Mutation trials on a minibinder against a YCII-related domain-containing protein

The target is a YCII-related domain-containing protein from a Chloroflexota bacterium, or possibly one domain of it.

Target sequence: MTTASDPVEAETNQYIYHFAPVRDGFDPESMTPQEVAAAEHHYAYLKAATERGQVLLAGRSLDGDGPALVIIEAESADAARGFMENDPFVAEGVMRASLHPFRAALVRAAD

Starting binder sequence: SRRVIRIYVIAWYDDDNYLRYKMAIIYIEVDEDEEVSEEELRRLGEETARELEEELRREGKRLRKTNIHIEDDDGEVVVEAQ

Predicted starting complex, target first:
């Protein structure tokens, strides 16, 4: 039996993916020109998706060690994987990414 | 036979608490055996950097830094500057 607290959330269309750099020497403050181009394409990709409501949250850790992640809504795992694979950071070979089904269990109310 | 030198000028700016980048790329086609001075390449990169920075300032962007990165046809770094 699923817990009573999350029967709707167990069937959510939410997915999370997170990044790891392909290049061992990757540094967001000292990127190659290819990495810079991919980063700008990635920003535009996520900005457009956020504006249409598909990206629920995108963020990165600021200390260089923690994760960068994207939380999306998608019709299926296959659709979510397509979105992740089309992310320019992944498509242009700067980042590896891993996709997981996700549930936003607690979210602060917007002001 | 010809070879191409690539000058990348990368300007970094703040946009509503998000670090953004704008990049200009200049391709210089020369004869394969032609010697091109690093000083001349740096000078062209610096001119391009000034043009890019001026464009961003006209757009109201808050600049942080500009990098010049120059590669030869093999991808070897010829010039790297800030």

All structures and binding outcomes here are computed predictions, with no affinity measurements behind them.

Trial 1 makes the binder mutation M23->I, which is predicted to impair binding. In the parent sequence, meaning the best design so far, M23 on the second strand rests against P33 in a target helix. With isoleucine, the binder cannot be placed reliably on the target. Both side chains are hydrophobic, so the shorter, branched shape may be the difficulty.

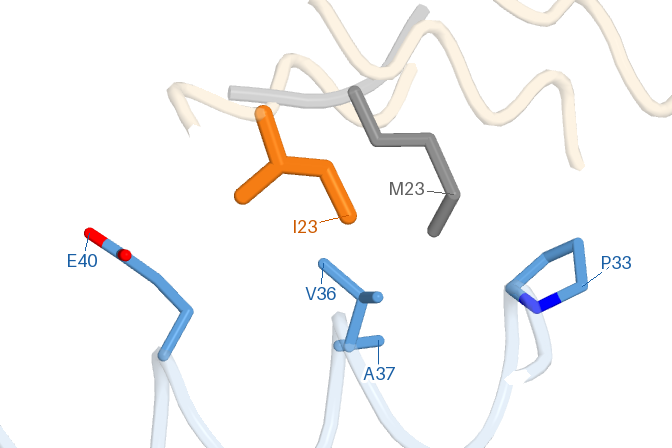
M23->I near target P33, V36, A37 and E40, with the old side chain in gray, the new one in orange and target residues in blue. Here and below, any dashes link polar atoms that lie close in one sampled model; only those that persist from model to model count as bonds in the text.

Trial 2, E71->Y + V78->I, is disfavored by the calculation. Binder E71 on the third strand and V78 on the fourth have no lasting contact with the target, yet the variant's position becomes uncertain. The contacts do not explain this result.

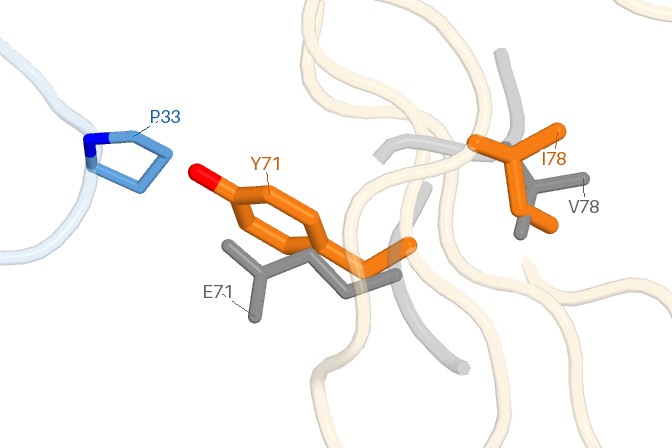
E71->Y + V78->I, shown with target P33.

In trial 3, Y8->F + L19->F + Y21->N + H69->E, predicted affinity falls. Binder Y21, on the second strand, lies against target M31, V36, A39 and E40, and its backbone hydrogen bonds to E40. Binder Y8 on the first strand and H69 on the third both meet target P33, while binder L19 only grazes target E29. The variant gives no dependable complex. A small, polar asparagine could give up much of the packing at position 21, though its effect cannot be separated from the others.

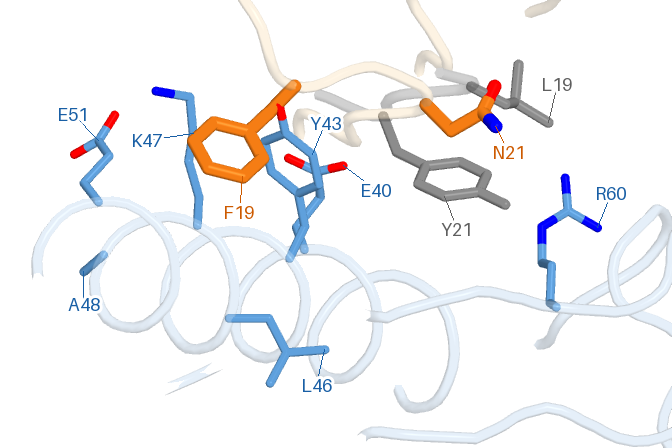
Y21->N and L19->F overlaid on the parent's pose, with target E40, Y43, L46 and R60 among the residues drawn.

Trial 4 combines I10->Y + L19->Q + Y21->F + K65->I and is expected to hurt binding. In the parent sequence, I10 on the first strand touches target P33 and V36, and K65 on the third hydrogen bonds to the backbone of target E29. No clear binding arrangement emerges for the variant. Isoleucine has no side-chain donor to replace that of lysine, and a tyrosine at 10 might crowd the target helix, but neither is tested alone.

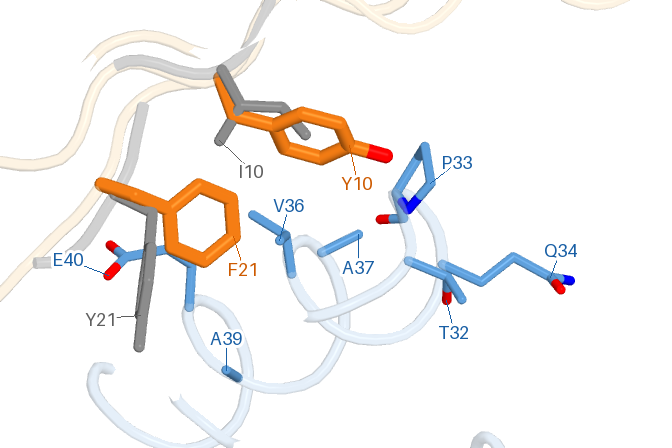
Y21->F and I10->Y superimposed on the parent's pose, near target P33, V36, A39 and E40.

Trial 5 tests Y21->K alone, and it is predicted to impair binding. The tyrosine's broad contact with target M31, V36, A39 and E40 gives way to a complex too uncertain to read. Lysine could in principle pair with E40, but its slender chain and small charged tip probably cover this largely nonpolar patch less well than a flat ring.

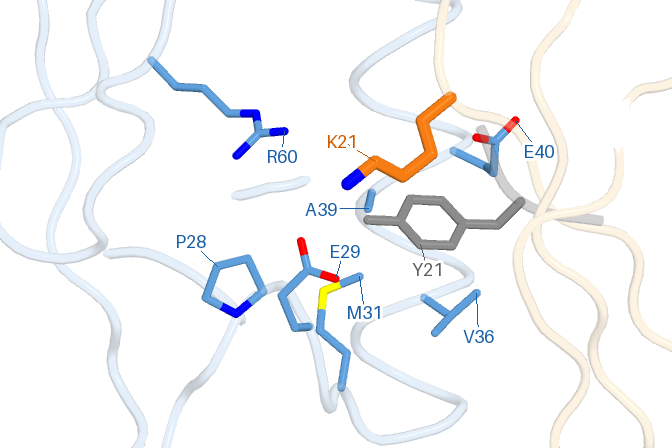
Y21->K laid onto the parent's pose, with target P28, M31, V36, A39 and E40.

With R2->E + E71->Y in trial 6, predicted affinity falls. Neither R2, on the binder's first strand, nor E71 engages the target steadily in the parent sequence, and the variant has no well-defined placement. No particular lost contact accounts for the drop.

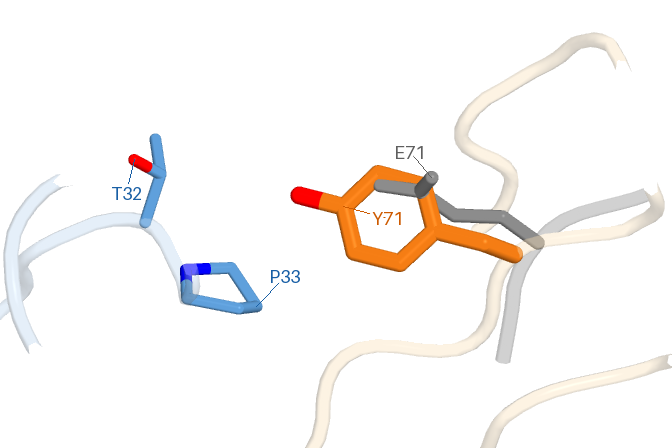
E71->Y, shown with target T32 and P33.

Trial 7, Y18->F + Y21->A + M23->F + K65->Y, is disfavored by the calculation. All four binder positions touch the target in the parent sequence, including Y18 on the second strand, which leans on target Y43. The variant cannot be positioned with confidence. Alanine removes nearly all of the side chain at 21, a plausible cause, although the other mutations may contribute.

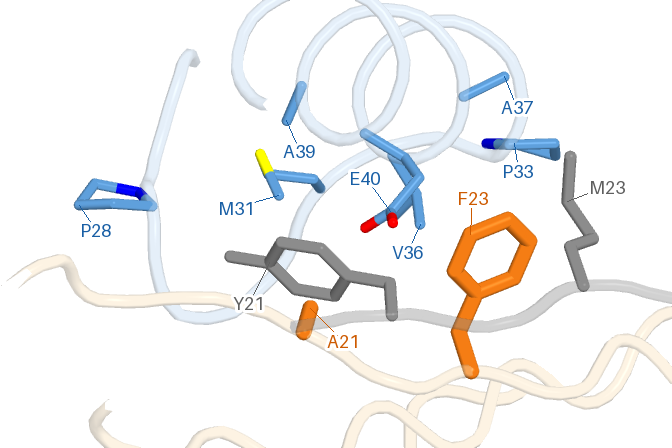
Y21->A and M23->F, with target M31, P33, V36, A39 and E40.

Trial 8 pairs K61->L + E71->Y and is expected to hurt binding. Binder K61 sits in a loop and, like E71, makes no persistent target contact; the variant's interface is unresolved. E71->Y is shared with trials 2 and 6, which casts suspicion on it, but it has a different partner each time and the contacts offer no mechanism.

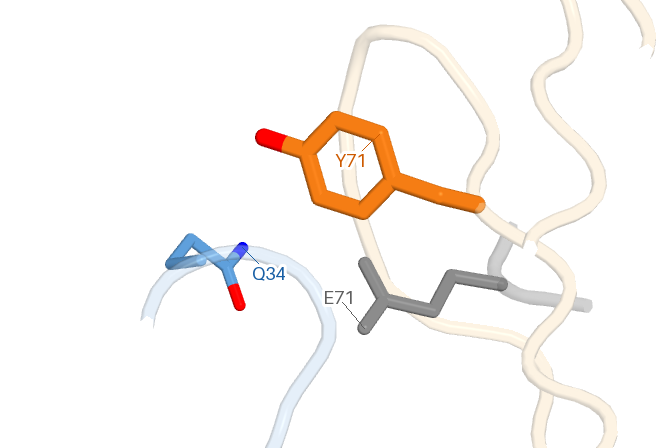
E71->Y, shown with target Q34.

Trial 9 makes H69->Y, and predicted affinity falls. The binder's histidine sits against target P33, whereas the tyrosine variant finds no reliable fit. Aromatic rings often stack well on proline, so the inference is that this spot suits the smaller size or the polarity of histidine.

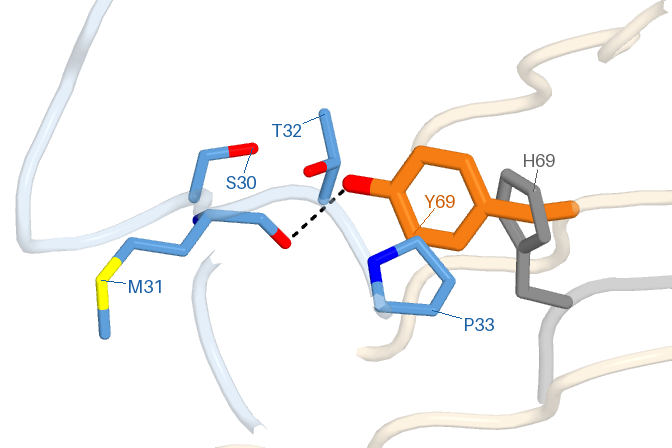
H69->Y beside target S30, M31, T32 and P33.

Trial 10, I10->L + W12->H + Y21->F + K65->Y, is predicted to impair binding. In the parent sequence, W12 on the first strand lies against target E29, whose backbone also bonds to binder K65. The variant alters both contacts, along with side chains facing target V36, and its docking is uncertain. I10->L and Y21->F look conservative, but this combination cannot show whether they are harmless.

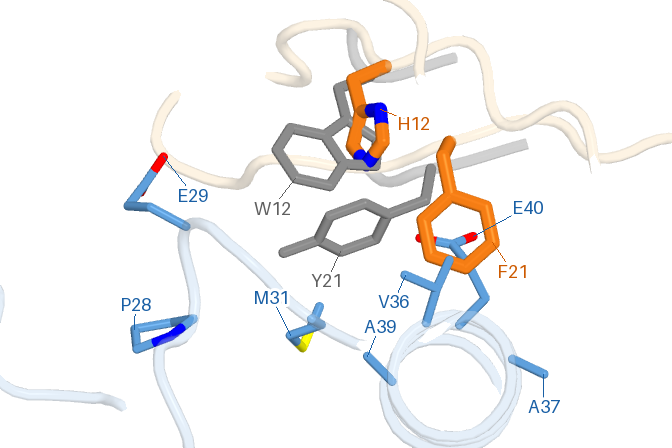
Y21->F and W12->H overlaid on the parent's pose, with target P28, E29, M31, V36 and E40.

Trial 11 introduces W12->K + Y18->M + Y21->K + M23->V, a set the calculation disfavors. It removes the binder rings that meet target E29, Y43 and the patch around V36, and shortens a side chain that reaches target P33. No trustworthy interface is modelled. The result agrees with Y21->K alone, leaving the cost of the other mutations unknown.

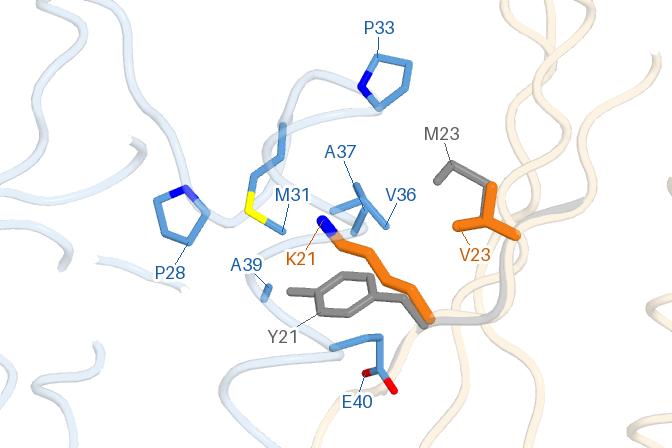
Y21->K and M23->V superimposed on the parent's pose, with target M31, P33, V36, A39 and E40.

In trial 12, R20->M + Y21->I is expected to hurt binding. Binder R20, on the second strand, forms a salt bridge with target E40 and rests on target Y43. Methionine cannot supply that charge pair, and branched isoleucine is a poor copy of a tyrosine ring. Either could explain why the variant lacks a settled position. The starting design remains the parent sequence.

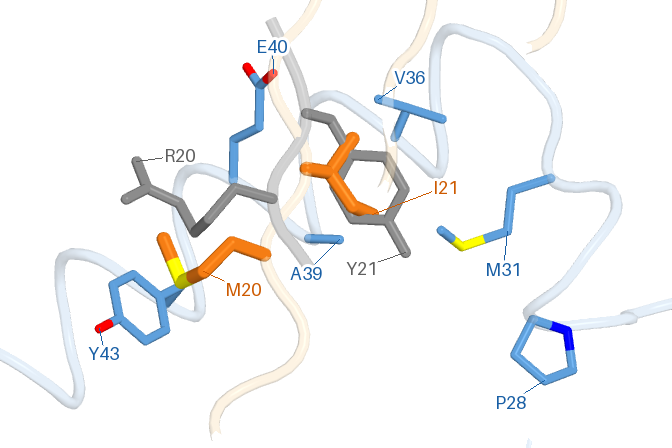
R20->M + Y21->I, with target M31, V36, A39, E40 and Y43.

Trial 13 makes W12->Y + A81->I, and predicted affinity rises sharply. Where binder W12 touched only target E29, Y12 lies against E29 and S30 and hydrogen bonds to the backbone of target M31. Tyrosine offers a ring for packing and a hydroxyl suited to the exposed backbone of a loop. Position 81, on the binder's fourth strand, has no steady target contact before or after. Y12 is thus the likelier contributor, though it is not isolated. Both mutations enter the parent sequence.

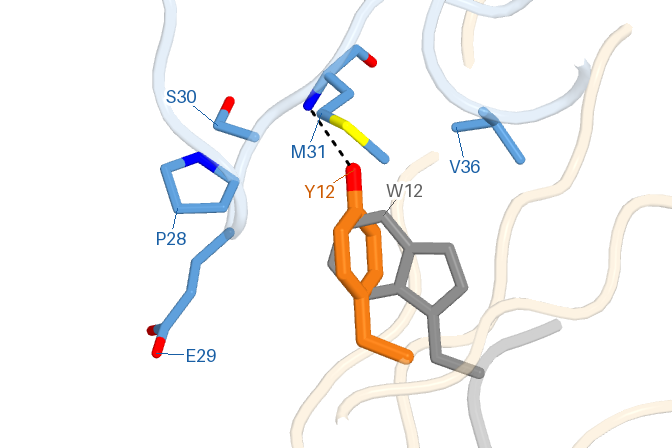
W12->Y beside target P28, E29, S30, M31 and V36.

Trial 14, Y18->G + R64->I, is predicted to impair binding severely. In the updated parent sequence, Y18 contacts target Y43, and R64 on the third strand forms a salt bridge with target E29 while lying near the like charge of target R60. The variant yields no convincing complex. Losing the ring and the salt bridge probably outweighs any relief of repulsion, and glycine may also loosen the strand. Neither mutation is kept.

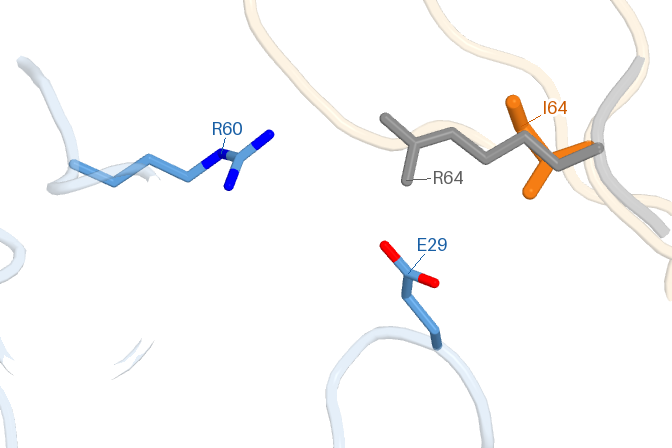
R64->I laid onto the parent's pose, with target E29 and R60.

Trial 15 tests L63->V, which is favored by the calculation. Neither side chain makes a lasting target contact from this position on the binder's third strand, so the contacts do not explain the gain. Valine generally suits strands and might steady the segment carrying binder R64 and K65. V63 joins the parent sequence.

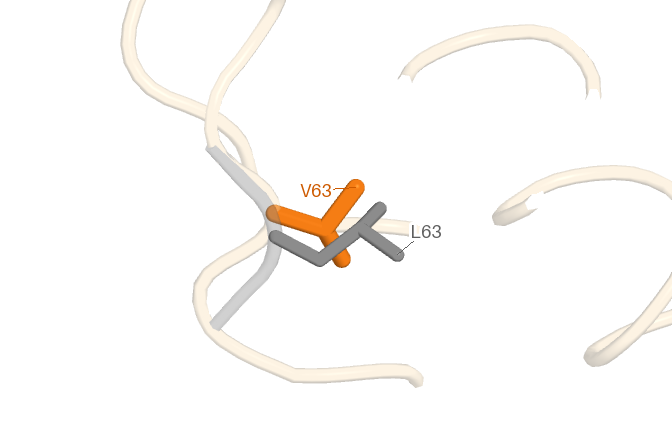
L63->V, with no target residue close enough to draw.

With Y21->R + I25->T in trial 16, predicted affinity falls steeply. In the current parent sequence, Y21 also hydrogen bonds to the backbone of target P28. R21 retains that bond, the backbone bond to target E40 and the contacts with M31, V36 and A39, but stops packing against E40. Binder Y12 also loses touch with target S30. Position 25, on the binder's second strand, has no stable target contact in either form, although a polar threonine there might weaken the fold. The pair is dropped.

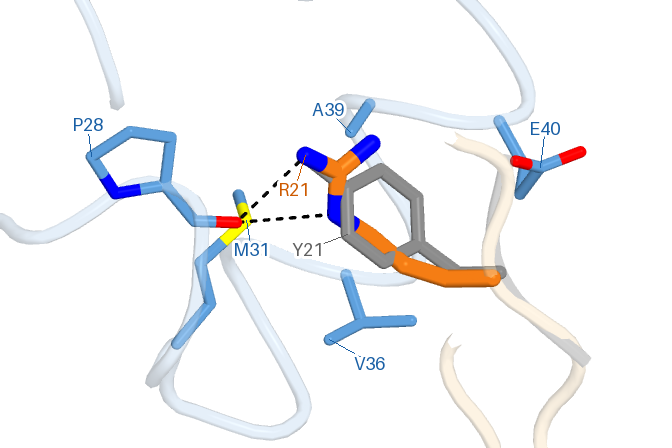
Y21->R among target P28, M31, V36, A39 and E40.

Trial 17, R2->E + Y21->R + Y27->D + K61->L, is predicted to improve binding. Binder R21 makes the same contacts as in trial 16, and Y12 again loses target S30, but binder L19 now rests against target R60. Binder positions 2, 27 (second strand) and 61 have no steady target contact before or after, and no single mutation can take the credit. Arginine is evidently tolerated at 21 here, perhaps because its flat, hydrogen-bonding end replaces tyrosine better than lysine does. The drop in trial 16 may therefore reflect I25->T, or a cost of arginine that is offset here. All four mutations are kept.

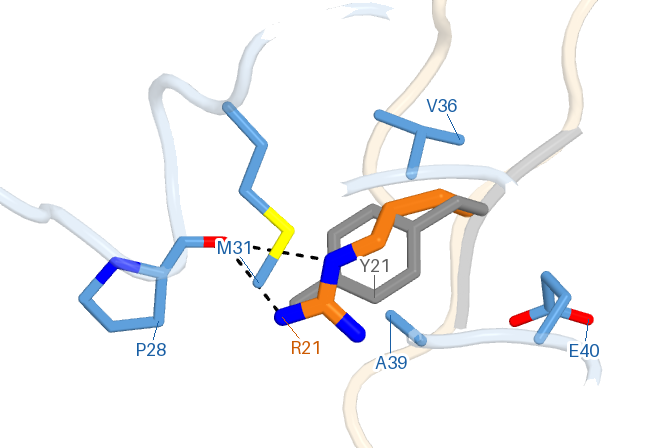
Y21->R, shown with target P28, M31, V36, A39 and E40.

The best design overall comes from trial 17. It carries R2->E + W12->Y + Y21->R + Y27->D + K61->L + L63->V + A81->I, has a confidently modelled interface, and is predicted to bind far better than the starting design.

Final binder sequence: SERVIRIYVIAYYDDDNYLRRKMAIIDIEVDEDEEVSEEELRRLGEETARELEEELRREGLRVRKTNIHIEDDDGEVVVEIQ

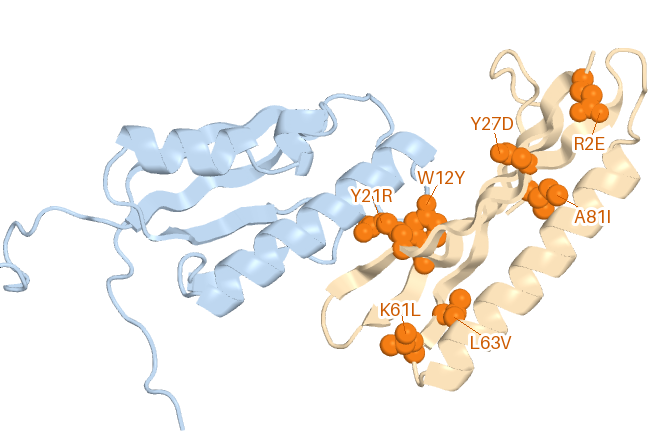
The final complex, with the target in pale blue, the binder in pale orange and side chains that differ from the start as orange spheres.

Against this target, the predictions favor a sheet that covers the helical surface from P33 to Y43 and hydrogen bonds to the preceding loop, P28 to M31. Binder Y8, I10, M23 and H69 gather around target P33, with I10 and M23 also reaching V36. These positions call for rings and hydrophobic side chains of the right shape, with methionine preferred to isoleucine at 23 and histidine to tyrosine at 69. Farther along, the ring of binder Y18 and the long chain of R20 meet target Y43, and R20 pairs its positive charge with target E40.

At the target loop, the favored designs use a tyrosine at binder position 12 to bond to the M31 backbone, and basic R64 and K65 to hold target E29. Binder position 21 spans loop and helix, and appears to need a large side chain that can both pack and donate a hydrogen bond, as tyrosine and, in a suitable background, arginine do. Binder L19 adds a contact with target R60, and valine is preferred to leucine at 63 without any steady contact.

The predictions argue against lysine at binder position 21. With less certainty, because the mutations came in groups, they also discourage small or purely hydrophobic residues at 21, removing the ring at 18 or the charges at 20, 64 and 65, and placing threonine at 25 or tyrosine at 71.